User: What is the target, and where does the binder sit?

Expert: The target is a CatB-related O-acetyltransferase. The site combines a largely hydrophobic helical stretch near its N-terminus with neighbouring polar and charged residues. All structures and outcomes here are computed, and none is measured.

User: Here is the target: MIISAIKSIFFTLYKTFILSIFNLRHNTKIKSKYASTKAKYGIGVLIDQNTHILDNVIIGNYSYVNFESWLENCTLGNYCSISDHVMICPSEHRINKILSHPIFGEKKTERVIIGNDVLISHNATILEGVHIGDGAVIGAGAVVTRDVRPYTIVGGVPARYIKNRFYDDKKINLIKKYDIYHLDKKAIINLESEGKI

And the starting design, a 77-residue minibinder: REALVKFMAKRLEKEVKKRYKYLKSYKLEDDDEIIYIIEWEQPDPDNSNPNGRIKKRLEFIYDKKTRALDSRDIQID

Structure prediction before any mutation:
């Protein structure tokens, strides 16, 4: 009991130290002790408190994941906003055996692919194998079971199309023209200040 | 405990000196906590082209009561 408590204290101290080194080396802001350093993080990525990032996750530049979320087996593009209590590609049980209990093995999930500038609102769940297009918006509490088209808003359980994000294609065309998702923050701010976007 | 945290802080300082322009480091301590502070200058990661540089501070915070270790990154310019 005392030895177990001492080991827990050392592990916590060690994890804080390792995260500090990692953030310094990679220009990230990982605040969660449950975020794997084996996952791949782009420049300017923020992972907030208590969020789990498993080893097989890829997160693009300038994306953030808010507190108490769970990301597994997924690729996330640039400039995404993932809110708190979001579940991406949670593990699943087999249901085609006589028992759903894992004694008969586990279900292998299909990877979730999320584009750039995707907003995933509070408490949303993204199931295995789903592809979410650039600029999509996932409503709070939604359960996404199907692919989501670029620049659309979906919501509900199961999530369904609500509307297009933009009235027309003008902003989408500007995003393509300037390759916005692959610019750094200062370059985008400069384009805006010059009236080009 | 405190010795281990001091060692970790020195390792962080070494990592800063290895990668960036080291400015200073110092310790603040009271009855409740020890704070190791490291300051440096680096290229702005949000700006890929310019001569623009930013000053950063890492605070490595040890709570003497709970024996918890925390860290905080701050841009100071």

With this as the baseline, what does R11Y/F60V do?

Expert: Binder Arg11 in helix 1 and Phe60 in strand 3 both rest against target Phe17. The variant ranks worse and is dropped. It has no reliably modelled pose, so lost aromatic packing is only a possible cause.

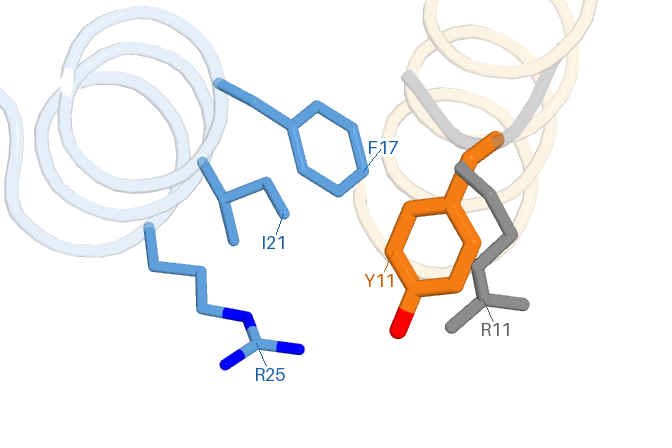
R11Y, with the old side chain gray, the new one orange, and target Phe17, Ile21 and Arg25 blue. The close-ups each come from a single predicted structure, whose polar contacts are dashed; the text counts only contacts that most of the models share.

User: What about D73I?

Expert: Binder Asp73, in strand 4, only grazes target Thr28 and Lys29. Predicted binding is improved, and this becomes the baseline. Ile73 lies against target Asn23 and Leu24, probably because a branched hydrocarbon suits the leucine's surface better than a carboxylate does.

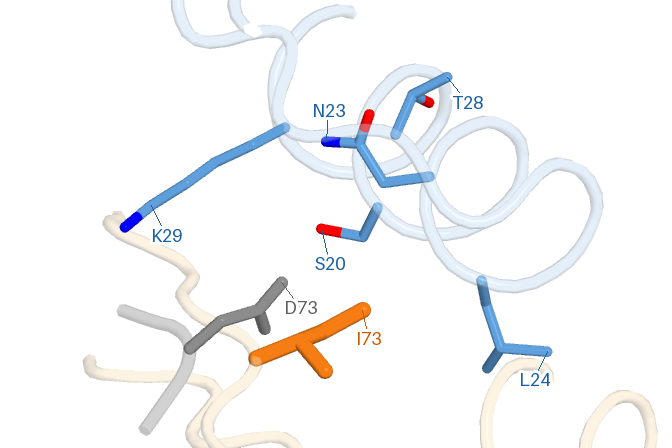
D73I with target Asn23, Leu24, Thr28 and Lys29.

User: How does P45M/D70Y fare?

Expert: In a binder loop, Pro45 contacts target Asn27 and hydrogen-bonds through its backbone to target Tyr62. Binder Asp70, in strand 4, brushes target Thr16. The pair underperforms in silico and is set aside. Its placement is uncertain, though losing proline could loosen the loop.

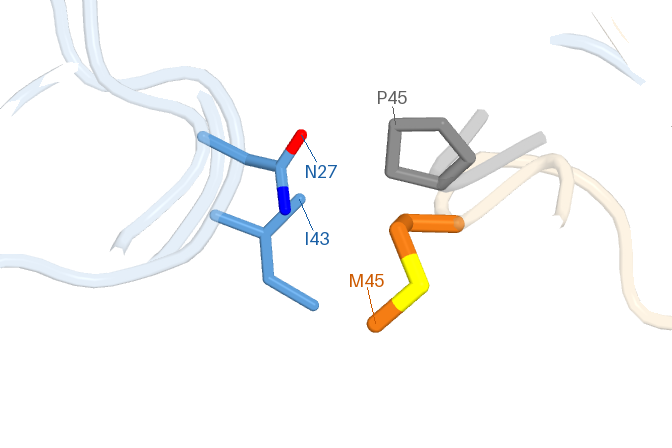
P45M with target Asn27 and Ile43.

User: And D46W/S48H, in the same loop?

Expert: Binder Asp46 leans on target Lys185 and shares a backbone hydrogen bond with target Lys186, while the backbone of binder Ser48 bonds to target Asp184. Predicted binding is reduced, so the baseline stays. No dependable pose emerges, but bulky rings may fit poorly where the backbones approach so closely.

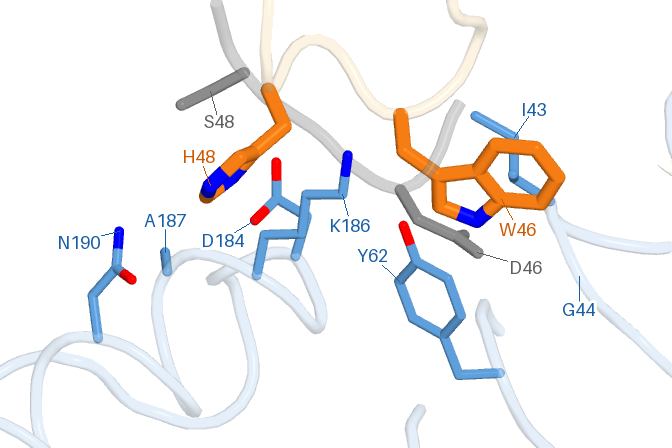
D46W/S48H with target Tyr62, Asp184 and Lys186.

User: What does L12M/V16P do?

Expert: Both sit in binder helix 1, where Leu12 nestles among target Phe17, Ser20 and Ile21, and Val16 meets target Leu24. The variant ranks far worse and is discarded. Its contacts cannot be assigned with confidence. Proline lacks the backbone hydrogen that a helix relies on and may distort this one, though the methionine could also contribute.

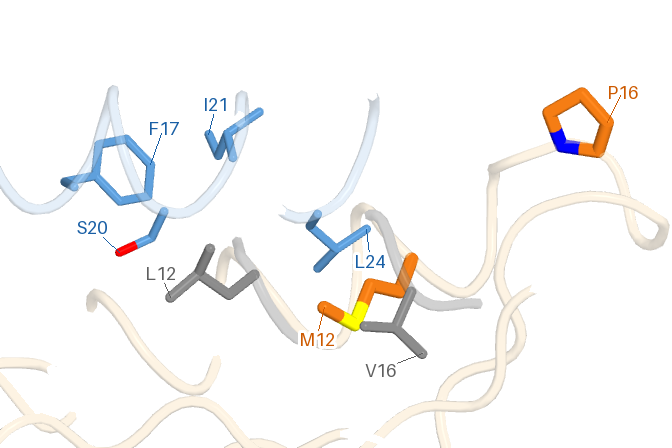
L12M/V16P laid onto the baseline's pose, with target Phe17, Ser20, Ile21 and Leu24.

User: What happens with N47S/R72D?

Expert: Binder loop residue Asn47 touches target Lys186, and binder Arg72 in strand 4 has no lasting contact. This variant outperforms the baseline in silico and takes its place. Ser47 keeps the old contact, while Asp72 forms a salt bridge with target Lys29. Offering that lysine an opposite charge plausibly helps, although neither replacement is tested alone.

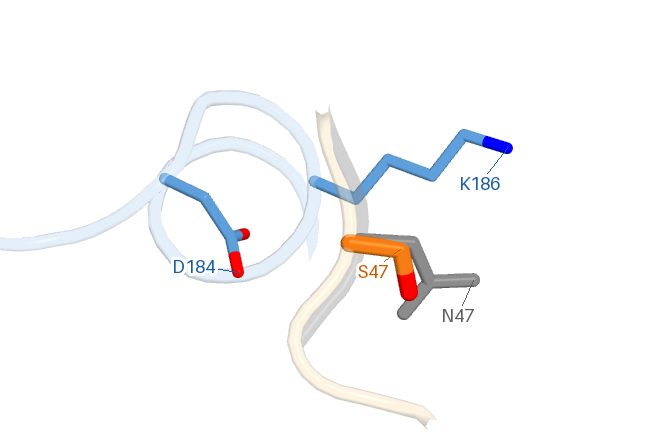
N47S with target Asp184 and Lys186.

User: How does the round with L12Y/D44V go?

Expert: Binder Leu12 sits against target Phe17, Ser20 and Ile21, and binder loop residue Asp44 makes a salt bridge with target Lys186. Predicted binding is sharply reduced, and neither replacement is kept. The pose is unreliable, but tyrosine may be too large for the leucine's niche, and valine cannot pair with a charge.

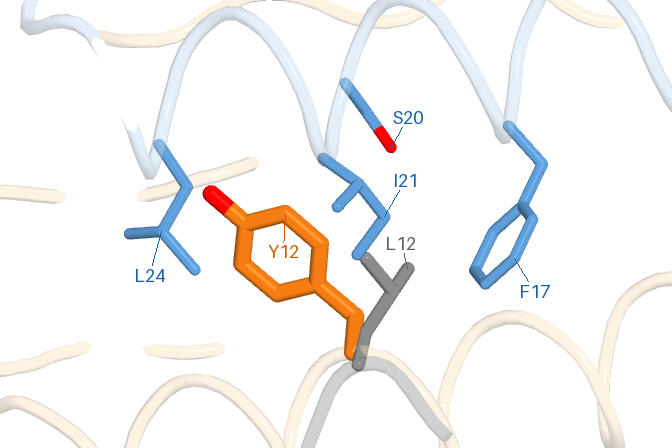
L12Y with target Phe17, Ser20, Ile21 and Leu24.

User: And M8F/F60L?

Expert: Binder Met8 in helix 1 spans target Leu13 and Phe17, and binder Phe60 also meets Phe17. Predicted binding is essentially unchanged, so the baseline holds. Phe8 keeps both contacts and adds target Tyr14, whereas Leu60 leaves Phe17 and merely skims target Ser20. Elsewhere, binder Arg1 reaches target Ile9, and binder Leu4 reaches target Leu13. The gains and the loss may cancel.

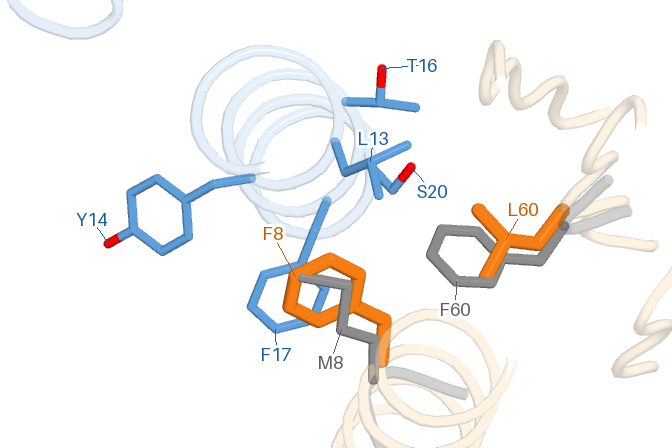
M8F/F60L with target Leu13, Tyr14, Phe17 and Ser20.

User: What does L58Q do?

Expert: Binder Leu58, in strand 3, has only faint contact with target Ser20 and Leu24. The replacement is predicted to destabilize the complex greatly and is rejected. There is no trustworthy pose, and such light contacts do not explain the drop. Perhaps leucine supports the binder's own hydrophobic core, where a polar amide would fit badly.

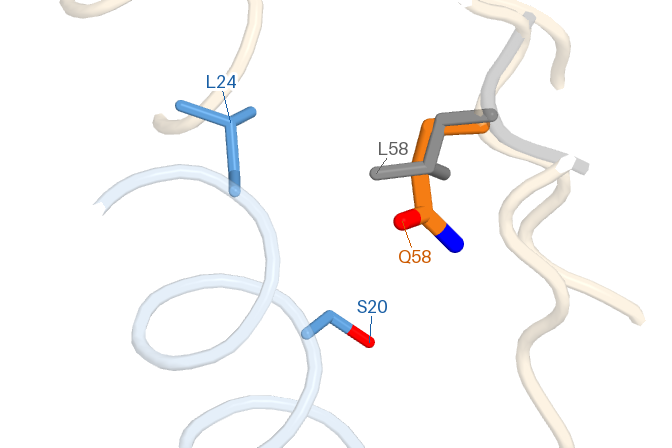
L58Q laid onto the baseline's pose, with target Ser20 and Leu24.

User: What about M8V/Y20E?

Expert: Binder Met8 covers target Leu13 and Phe17. Binder Tyr20, in the loop after helix 1, lies on target Leu24 and hydrogen-bonds to its backbone. The pair underperforms by a wide margin in silico and is dropped. Its position on the target is unresolved, but valine has less reach than methionine, and glutamate would put a charge beside a hydrophobic surface.

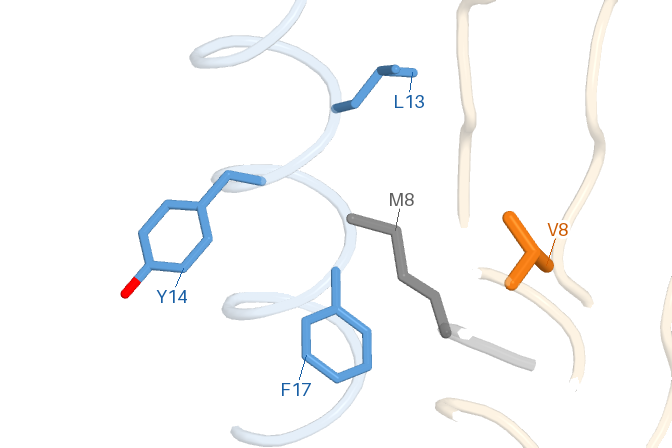
M8V laid onto the baseline's pose, with target Leu13, Tyr14 and Phe17.

User: How does D46N/F60S compare?

Expert: In this baseline, binder Asp46 hydrogen-bonds to target Tyr62, besides touching Lys185 and bonding to the Lys186 backbone. Binder Phe60 rests on target Phe17. The variant ranks worse and is not carried forward. Asn46 retains both lysine contacts but loses the bond to Tyr62, and Ser60 has no persistent partner on the target. Either loss could be responsible.

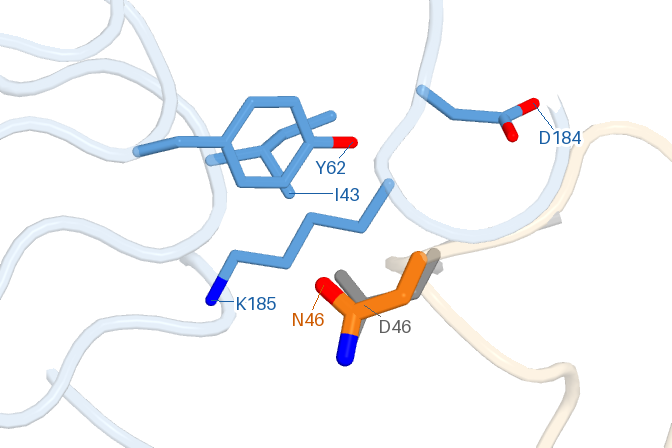
D46N with target Tyr62, Asp184 and Lys185.

User: And R1M/R67G?

Expert: Binder Arg1, at the N-terminus, makes no stable target contact, and binder Arg67 in strand 4 just brushes target Ile9 and Leu13. The pair is predicted to stabilize the complex and joins the baseline. Met1 settles on target Phe10 and Leu13, while Gly67 remains marginal. Methionine likely extends the hydrophobic coverage, though its share cannot be separated from the glycine's.

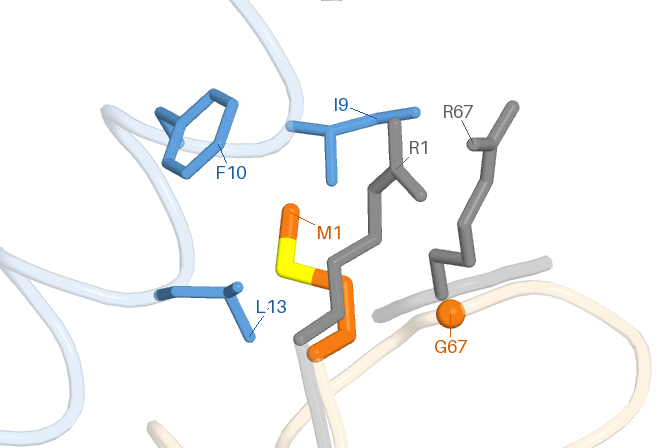
R1M/R67G with target Ile9, Phe10 and Leu13.

User: What happens with R11V/G52D?

Expert: Binder Arg11 lies against target Phe17, and binder loop residue Gly52 has no regular contact. This variant ranks better and becomes the baseline. Val11 still touches Phe17, and Asp52 adds a salt bridge with target Lys186, although binder Arg19 loses its hydrogen bond to the backbone of target Arg25. A more negative binder may suit this basic site, and both replacements shift the charge that way.

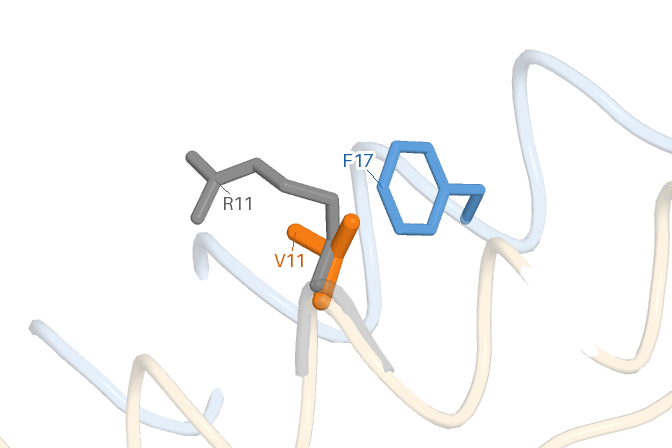
R11V with target Phe17.

User: What does E15W do?

Expert: Binder Glu15, in helix 1, forms a salt bridge with target Arg25. Predicted binding is greatly reduced, so glutamate stays. Trp15 spreads over target Ile21, Leu24 and Arg25, and target Leu24 gains contact with binder Leu58 but loses its packing against binder Tyr20. The added hydrophobic surface apparently cannot make up for the missing charge pair and the disturbed tyrosine.

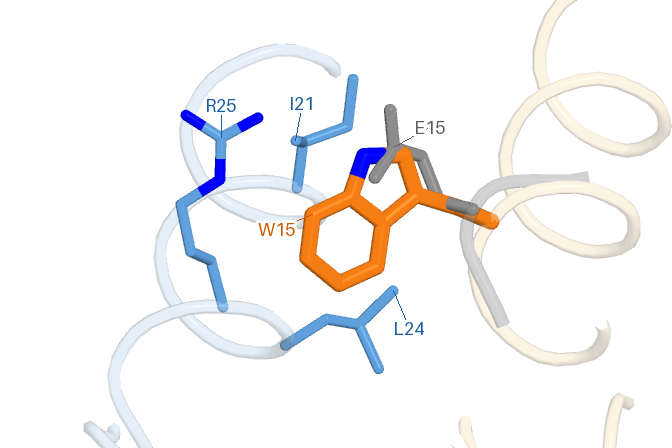
E15W with target Ile21, Leu24 and Arg25.

User: And L69V?

Expert: Binder Leu69, in strand 4, contacts target Leu13 and Thr16, and its backbone hydrogen-bonds to Thr16. The variant ranks about level with the baseline, which is retained. Val69 touches both residues without that bond. Meanwhile binder Leu4 picks up target Leu13, and binder Arg19 regains its bond to target Arg25. These small shifts may offset one another.

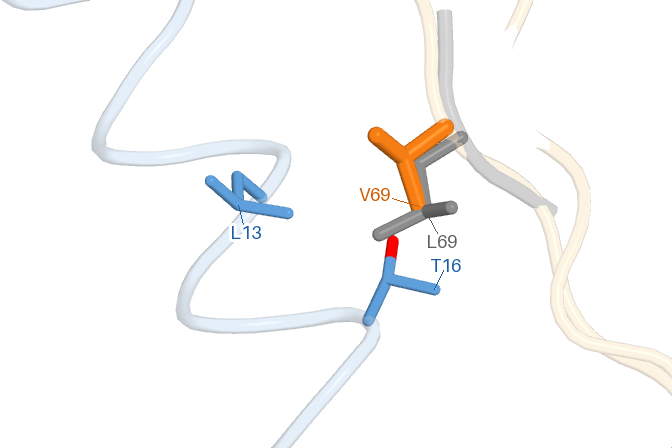
L69V with target Leu13 and Thr16.

User: Which design ranks highest overall?

Expert: The one carrying R1M/R11V/N47S/G52D/R67G/R72D/D73I. It ranks far better than the start, and its interface is confidently predicted. Its sequence is: MEALVKFMAKVLEKEVKKRYKYLKSYKLEDDDEIIYIIEWEQPDPDSSNPNDRIKKRLEFIYDKKTGALDSDIIQID

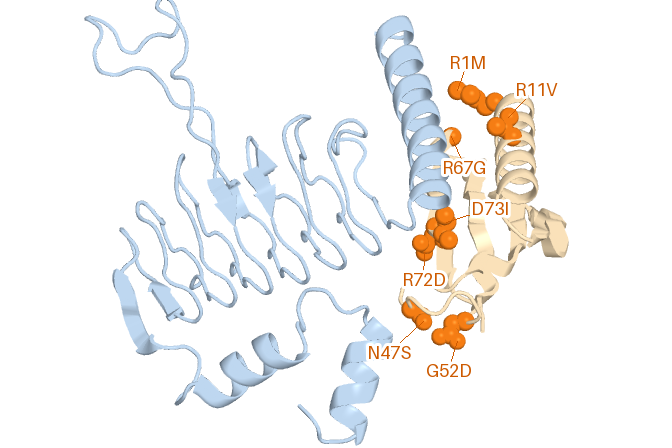
The final complex, with the target pale blue, the binder pale orange, and side chains that differ from the start as orange spheres.

User: What does this target want from a binder?

Expert: The predictions favor hydrophobic coverage of the target helix from Phe10 to Leu24. Binder Met1 and Leu4 cover the Phe10 end, and binder Leu69 sits on target Leu13 and Thr16, where valine does about as well. Binder Met8, Val11, Leu12 and Phe60 surround target Phe17, while binder Val16, Tyr20, Trp40 and Ile73 enclose target Leu24. Of the retained replacements, only D73I shows its benefit alone.

Around that patch, they favor acidic side chains facing the target's basic ones: binder Glu15 with target Arg25, binder Asp72 with target Lys29, and binder Asp44 and Asp52 with target Lys186. They also favor compact residues at binder positions 45 to 48, whose backbone bonds to target Tyr62 and the stretch from Asp184 to Lys186.

The clearest things to avoid are trading binder Glu15 for a bulky aromatic and putting a polar residue such as glutamine at binder position 58, despite its slight target contact. The paired rounds also caution, less specifically, against proline within helix 1, large rings at position 12 or in the contact loop, and giving up the rings of Tyr20 or Phe60 for polar side chains.